A nanobody against a DUF1902 protein from Oxalicibacterium

The target is a DUF1902 domain-containing protein from Oxalicibacterium, possibly just one domain of it. The binding site lies mostly on strands, where small and hydrophobic side chains sit beside charged ones. The binder is a 114-residue nanobody (VHH).

Target sequence: MFIPKISIERLSPGLYGWQVSCSEEVMDRDAGDTSIADCLDHAVDVIPPNVALVEIVYCDAHMATMPVNAVRDKAMEVARQIKSLHSALVETA

Starting nanobody: QVQLVESGGGLVQAGGSLRLSCAASGSISNAVMLGWYRQAPGKQRELVAAIFRNGKIHYADSVKGRFTLSRDNAKNTVYLQMNSLKPEDTAVYYCNVEGRRDYWGQGTQVTVSS

The predicted pose of the binder on its target:
């Protein structure tokens, strides 16, 4: 079972890029989105409909592995969770 | 696969101008992002200006209004026009092209004297 990976990079404050990969092979990528939620919305469309789970990586840190439909349906909520989790990781490092 | 060669750096007095060029060995028309980063000694590399696939251009707040990013697809070249230069602009400037892979130039030194 392959679990695709959404990787989101912060290029500068308020500016992001995303990439979807599977087994280290890039399926698609883009840059210039102004929110994590927009990155998730765009990236999740690359994932085939029969795939159940997706791994999310933000700024080179693993955030979560979760249902694709959770990302598709609640991108804003997932983005808020990613920001909160990343802030906590940076503060405890 | 794609090689990037920067030129146009050098020493200039504050208030002066420089034009940086970045020539690519292959087509840049399919890039998702192209532009310039800079890194001053002891500081993290920062994005200066970028053109995205949708045609939008981003500038860092510190250079907005003074720097202009442009591209010439026929020549596979990206330009950075830098006006009203300040000592704080002193850094190594790197050309960057993001596509299937990320490509970086060797860097060109810009030094702004007071």
């Amino acid at each position: 079972m392959f679990i695709p990976k959404i990787s989101i990079e912060r290029l500068s404050p308020g500016l992001y890029g995303w990439q979807v990969s599977c087994s280290e092979e890039v399926m698609d990528r883009d840059a210039g989105d102004t929110s994590i939620a927009d990155c998730l919305d765009h990236a999740v469309d690359v994932i085939p409909p029969n795939v159940a789970l997706v791994e999310i990586v933000y700024c080179d840190a693993h955030m979560a592995t979760m249902p694709v439909n959770a990302v598709r349906d609640k991108a804003m909520e997932v983005a808020r969770q990613i920001k909160s989790l990343h802030s906590a990781l940076v503060e405890t490092a | 696969q794609v090689q990037l060669v920067e030129s146009g750096g050098g020493l200039v007095q504050a208030g002066g101008s420089l034009r940086l060029s970045c020539a690519a060995s292959g087509s840049i028309s399919n890039a998702v992002m192209l532009g310039w980063y800079r890194q001053a000694p002891g500081k993290q590399r920062e994005l200066v200006a970028a053109i995205f696939r949708n045609g939008k251009i981003h500038y860092a707040d510190s250079v907005k209004g003074r720097f202009t990013l442009s591209r010439d697809n026929a020549k596979n070249t990206v330009y950075l026009q830098m006006n009203s230069l300040k000592p704080e602009d002193t850094a190594v400037y790197y050309c960057n092209v993001e596509g299937r892979r990320d490509y970086w130039g060797q860097g060109t030194q810009v030094t702004v004297s007071s």

All structures and binding outcomes here come from a prediction model, not from measurement. Numbering is sequential along each chain and follows no antibody scheme. Each mutant is compared with the parent, the best design up to that point. Substitutions are always in the binder.

Q: Should the H58A mutant bind better or worse than the parent?

A: It is predicted to bind far worse. In CDR2, the H58 ring rests against target L15. With alanine, the model finds no convincing way to dock the nanobody, perhaps because a methyl group cannot cover that leucine.

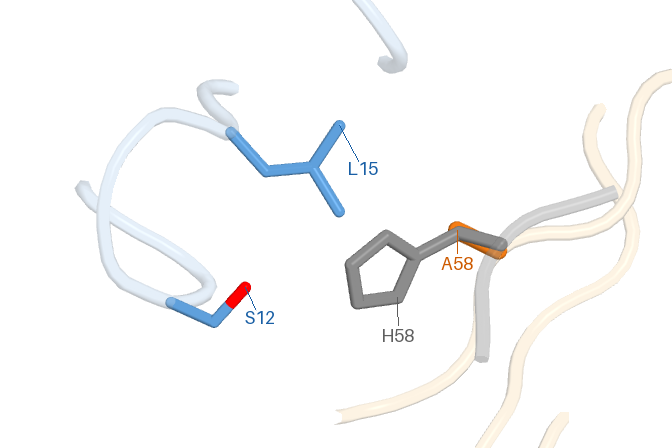
H58A near target S12 and L15, with the old side chain gray, the new one orange and target residues blue. In every panel, a dashed line is a polar contact in that particular model; some don't hold up in repeat predictions, and the text doesn't count them.

Q: Would you keep V32I or drop it?

A: Predicted binding hardly shifts, so the parent stays. V32, in CDR1, lies against target R29 and D30, and isoleucine does the same. Its extra carbon seems to be tolerated without adding anything.

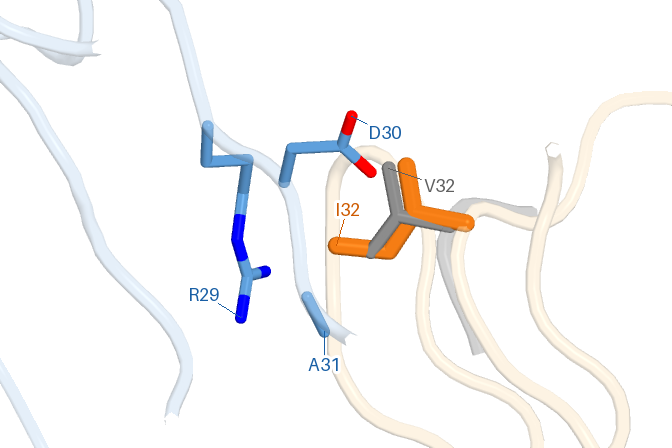
V32I beside target R29, D30 and A31.

Q: Tighter or looser binding after R100K?

A: Neither, in the prediction, and arginine stays. This CDR3 residue only grazes target R29, as does lysine. The swap preserves the charge at a position that has little contact in this parent.

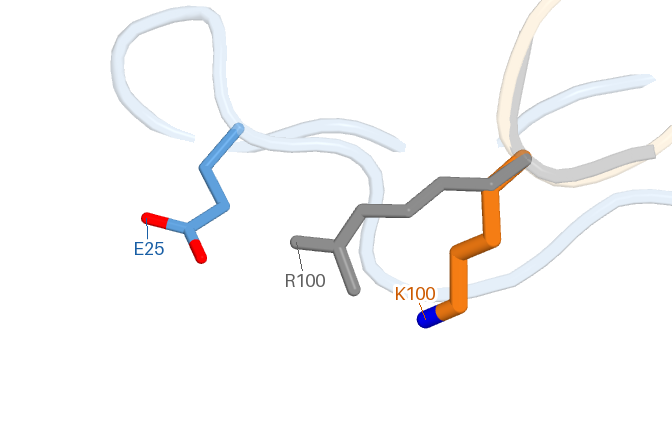
R100K with target E25.

Q: How does the R53G mutant bind compared with the parent?

A: Much more weakly, the model predicts. R53, in CDR2, hydrogen-bonds to the backbone of target R29 and forms a salt bridge with D30. Glycine has no side chain to do either, and no reliable binding pose emerges.

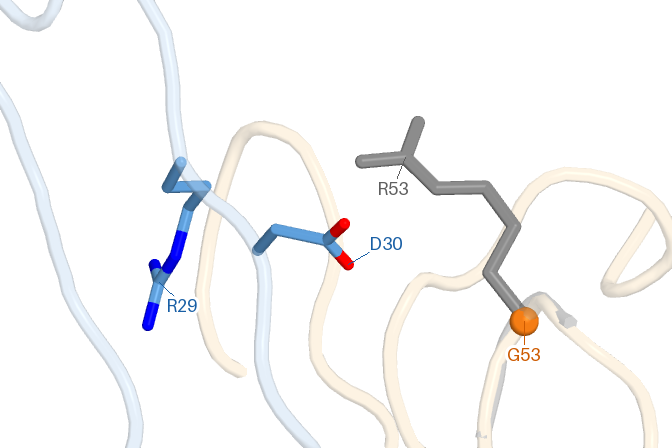
R53G beside target R29 and D30.

Q: Does the R53Y mutant bind more tightly than the parent?

A: No, predicted binding is far weaker. Tyrosine has bulk and can donate a hydrogen bond, but it cannot form the salt bridge with target D30. The complex again fails to settle, suggesting that size alone does not replace arginine's charge and flexible reach.

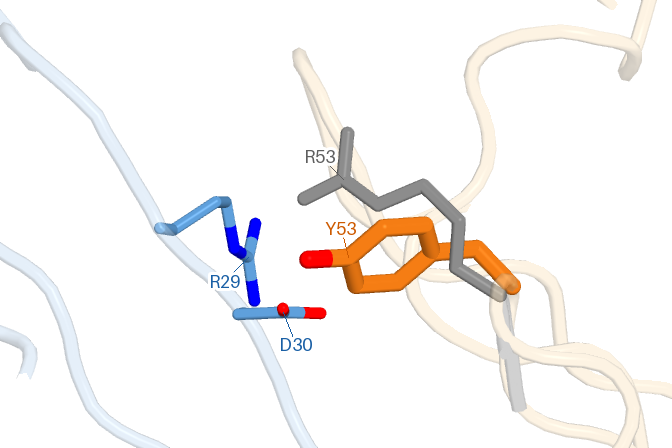
R53Y laid onto the parent's pose, beside target R29 and D30.

Q: If H58V were the only change, would binding remain the same?

A: No, it is expected to fall sharply. Valine is hydrophobic, which might seem to suit target L15, yet the mutant has no dependable pose. Together with alanine, this suggests that the contact needs the length or flat face of histidine.

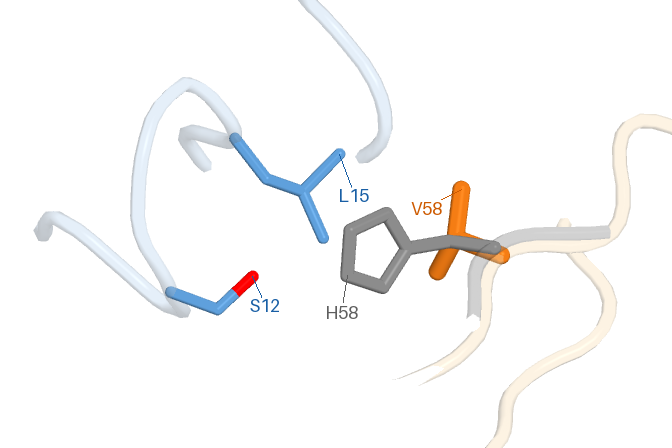
H58V near target S12 and L15.

Q: Should the E98R mutant bind better or worse than the parent?

A: It is predicted to bind better and becomes the parent. E98, in CDR3, forms a salt bridge with target R29. Arginine reverses the charge and pairs with target E9 instead, although it lies close to the positive R29. The new pairing apparently outweighs that repulsion, perhaps because binder D102 already offers R29 a negative partner.

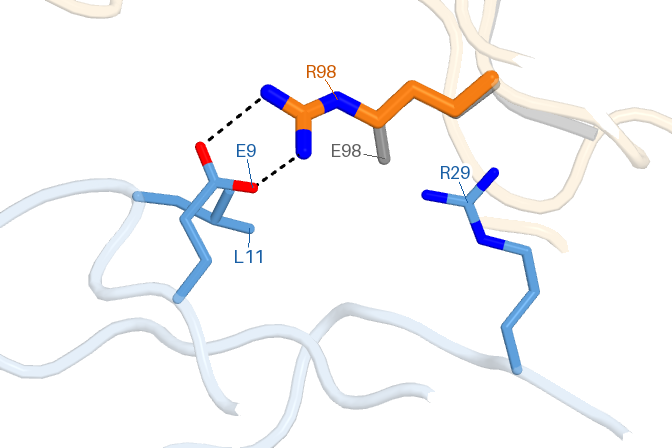
E98R among target E9, L11 and R29.

Q: Would you keep V32Q or drop it?

A: Drop it, since predicted binding suffers badly. Glutamine still lies against target R29 and D30, and binder R98 now leans on R29. However, binder M33 loses target L11, and binder R53 loses its hydrogen bond to the R29 backbone. The longer, polar side chain seems to push its neighbors out of position.

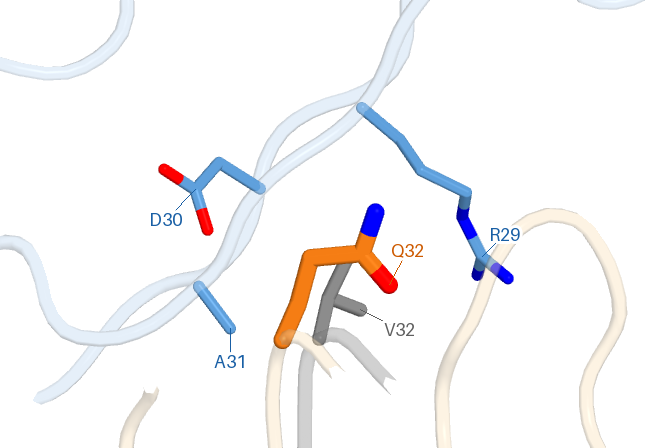
V32Q beside target R29, D30 and A31.

Q: Tighter or looser binding after R98Y?

A: Much looser, by prediction. Tyrosine hydrogen-bonds to target R29 and presses against R29 and A31, while binder V32 also reaches A31. But the salt bridge to target E9 is gone, and it appears to be worth more than these new contacts.

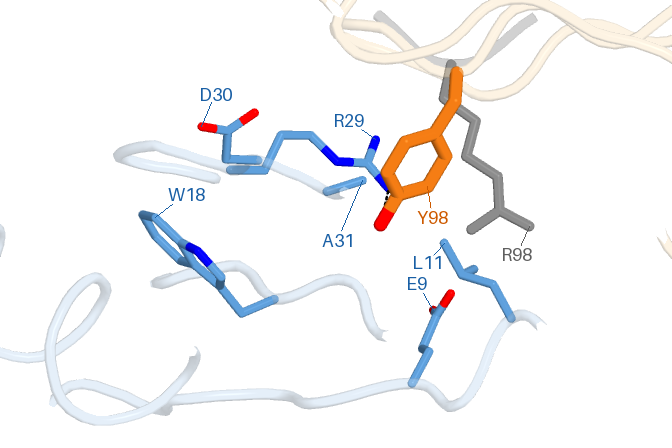
R98Y among target E9, L11, W18, R29, D30 and A31.

Q: How does the F52N mutant bind compared with the parent?

A: Its predicted binding is far weaker. F52, in CDR2, covers target L15, A31 and G32, a nonpolar patch well suited to a flat ring. The smaller, polar asparagine only brushes A31 and G32. Binder M33 picks up target L15 and framework L47 meets target S12, but these evidently do not make up for the ring.

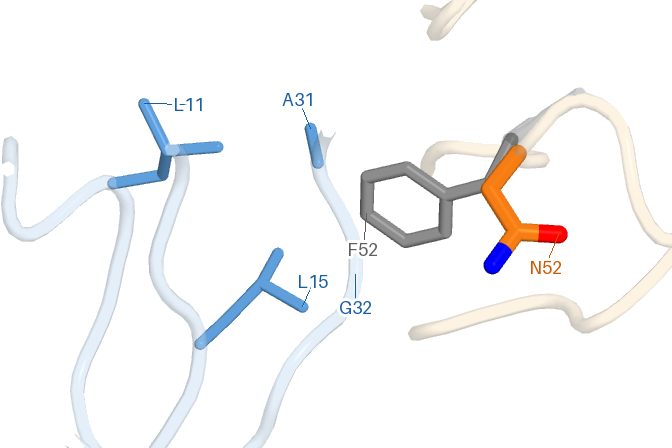
F52N beside target L11, L15, A31 and G32.

Q: Does the F52W mutant bind more tightly than the parent?

A: No, it is predicted to be much weaker. Tryptophan remains aromatic, but the model cannot place this mutant on the target with any certainty. The double ring may be too large for the space over target L15, A31 and G32.

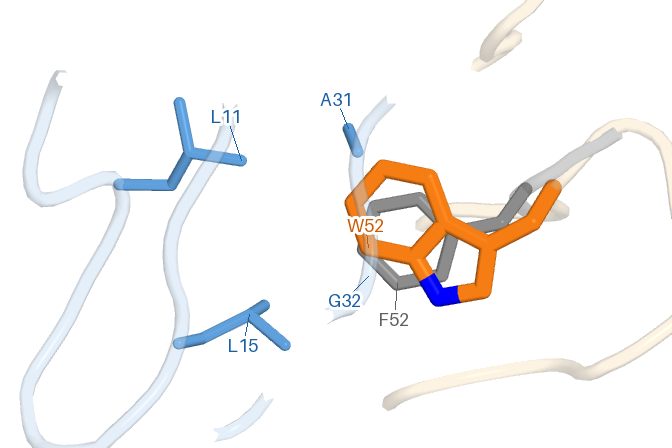
F52W beside target L11, L15, A31 and G32.

Q: If D102E were the only change, would binding remain the same?

A: No, it is expected to decrease. D102, in CDR3, forms a salt bridge with target R29. Glutamate has the same charge but makes only glancing contact, so its extra methylene probably carries the carboxylate out of position.

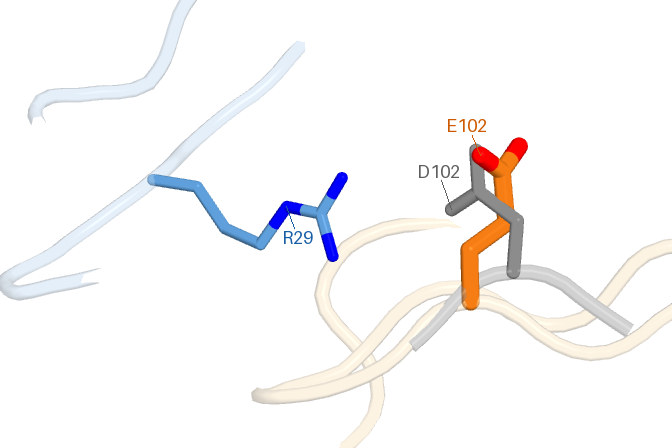
D102E beside target R29.

Q: Should the G99L mutant bind better or worse than the parent?

A: Better, the model predicts, and it becomes the parent, carrying E98R with it. This CDR3 position hydrogen-bonds to target R29 through the backbone both before and after, and the leucine side chain adds no contact of its own. The gains are elsewhere: binder R100 now lies against target V26 and hydrogen-bonds to its backbone, and binder V32 reaches target A31. Replacing the flexible glycine may hold the loop in a shape that fits the strand.

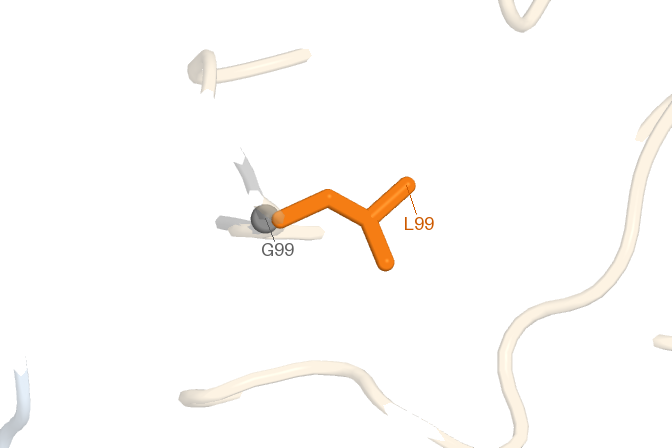
G99L, with no target residue close enough to be drawn.

Q: On this parent, would you keep R53Y or drop it?

A: Drop it, as predicted binding falls steeply. R53 now only skims target R29 and D30, so it might look dispensable. Yet tyrosine makes no lasting contact, and binder R100 no longer rests on target V26. Arginine may still help through attraction to D30, though its light contacts do not explain so large a loss.

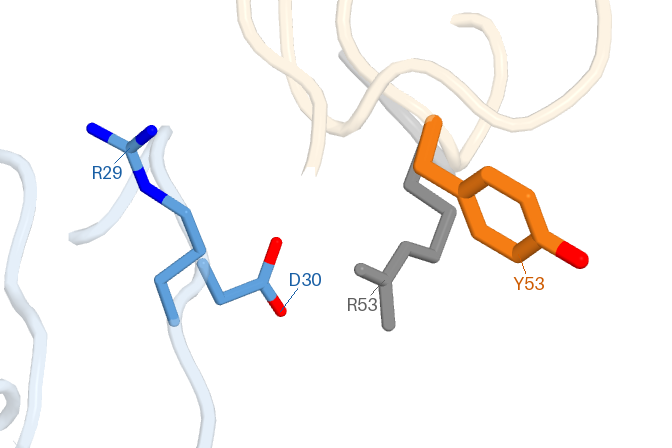
R53Y beside target R29 and D30.

Q: Tighter or looser binding after R98L?

A: Looser, in the prediction. Leucine lies against target R29 without any charge repulsion, but it gives up the salt bridge to E9, and binder R100 loses its packing on target V26. As with tyrosine, the likely cost is leaving E9 without its positive partner.

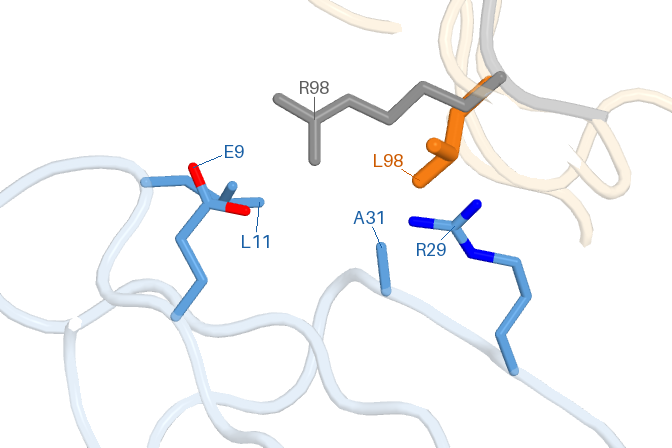
R98L among target E9, L11, R29 and A31.

Q: How does the F52Y mutant bind compared with the parent?

A: It is predicted to bind far more weakly. In this parent, F52 touches target L11 as well as L15, A31 and G32. Tyrosine keeps the others but loses L11, and binder R100 stops packing against target V26. Even an added hydroxyl seems to be too large or too polar for this patch.

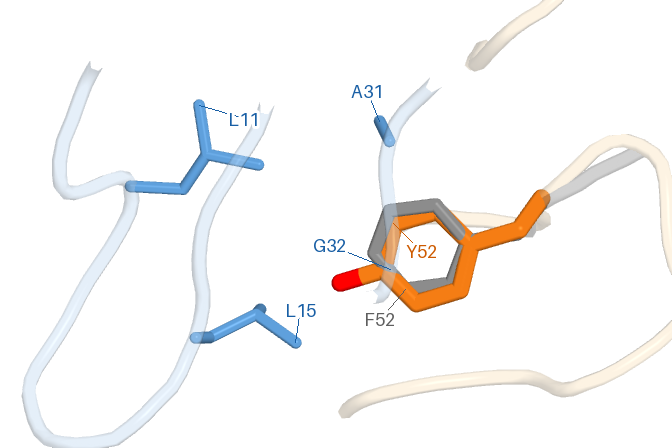
F52Y beside target L11, L15, A31 and G32.

Q: Does V32I make this parent bind more tightly?

A: No, predicted binding is weaker, although the same substitution was neutral earlier. Both valine and isoleucine contact target R29, D30 and A31, so the contacts do not account for the difference. The fit may now leave less room for an extra carbon.

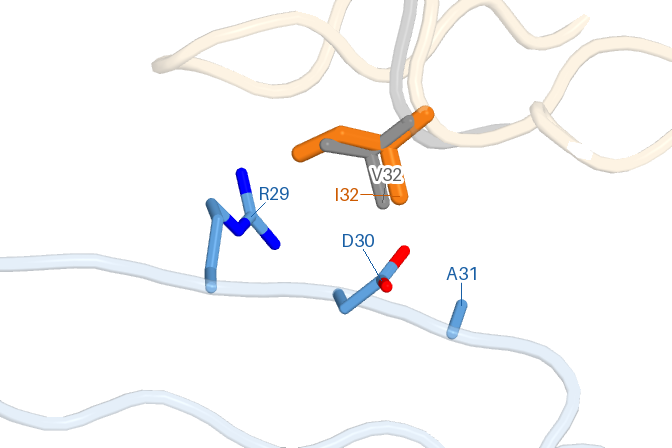
V32I beside target R29, D30 and A31.

Q: If M33E were the only change, would binding remain the same?

A: No, the model expects it to drop. M33, in CDR1, nestles against target L11 and A31, which glutamate hardly reaches. Binder V32 loses A31, binder D102 comes close to the like-charged target E9, and binder L47 gains a contact with target S12. A carboxylate is probably a poor match for this nonpolar spot.

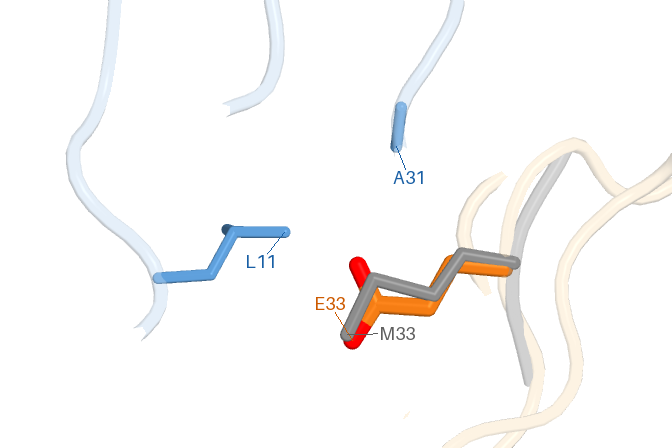
M33E beside target L11 and A31.

Q: Should the V32W mutant bind better or worse than the parent?

A: Far worse, by prediction. Tryptophan keeps valine's contacts with target R29, D30 and A31, and binder R53 gains a salt bridge to target D28. But binder M33 loses target A31, and binder R100 loses its packing on target V26. Like glutamine, the larger side chain seems to disturb the surrounding fit.

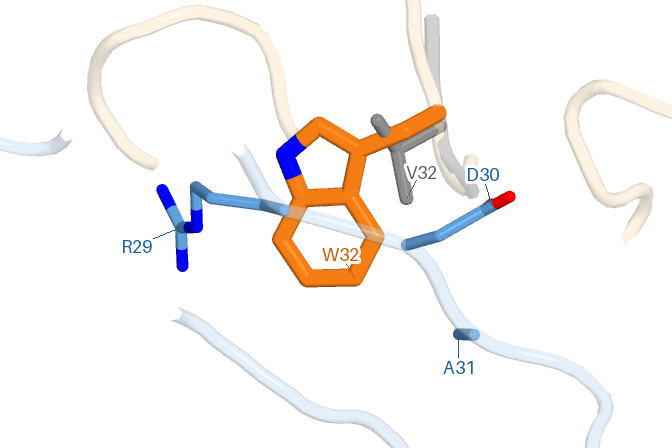
V32W beside target R29, D30 and A31.

The best design overall is E98R+G99L. It is predicted to bind far better than the starting nanobody, though its modelled interface is only moderately certain.

Final nanobody: QVQLVESGGGLVQAGGSLRLSCAASGSISNAVMLGWYRQAPGKQRELVAAIFRNGKIHYADSVKGRFTLSRDNAKNTVYLQMNSLKPEDTAVYYCNVRLRRDYWGQGTQVTVSS

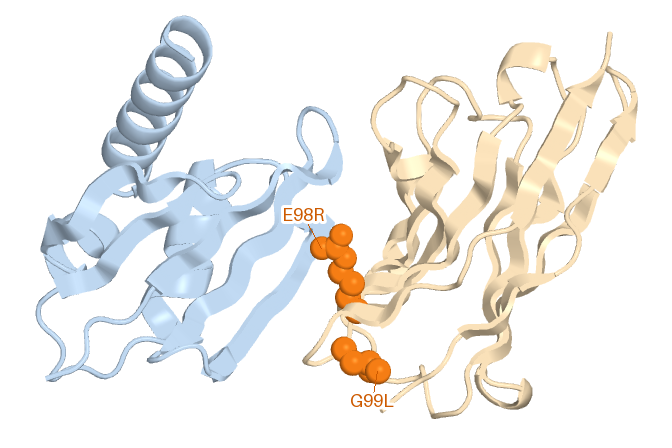
The final complex, with the target pale blue, the binder pale orange and the side chains of E98R+G99L as orange spheres.

For this target, the predictions favor a closely fitted nonpolar contact with correctly placed charges around it. Binder F52 and M33 cover the patch formed by target L11, L15, A31 and G32, and binder H58 adds a ring against L15. Position 52 does best as plain phenylalanine, 33 as a nonpolar residue and 58 as histidine. Position 32 favors compact valine against target R29, D30 and A31.

Among the charges, the predictions favor arginine at binder 98 for target E9, aspartate at 102 for target R29, and arginine at 53 near target D30. Leucine is preferred to glycine at 99, probably for its effect on the loop. In the final design, binder L99 and R100 make backbone hydrogen bonds with target R29, and R100 also bonds to the backbone of V26 and M27. Lysine at 100 was neutral only before those contacts formed.

The changes to avoid, on these predictions, are added bulk at 32, a larger or more polar residue at 52, a negative charge at 33, small side chains at 58, a longer acid at 102, and loss of the arginine at 53 or 98.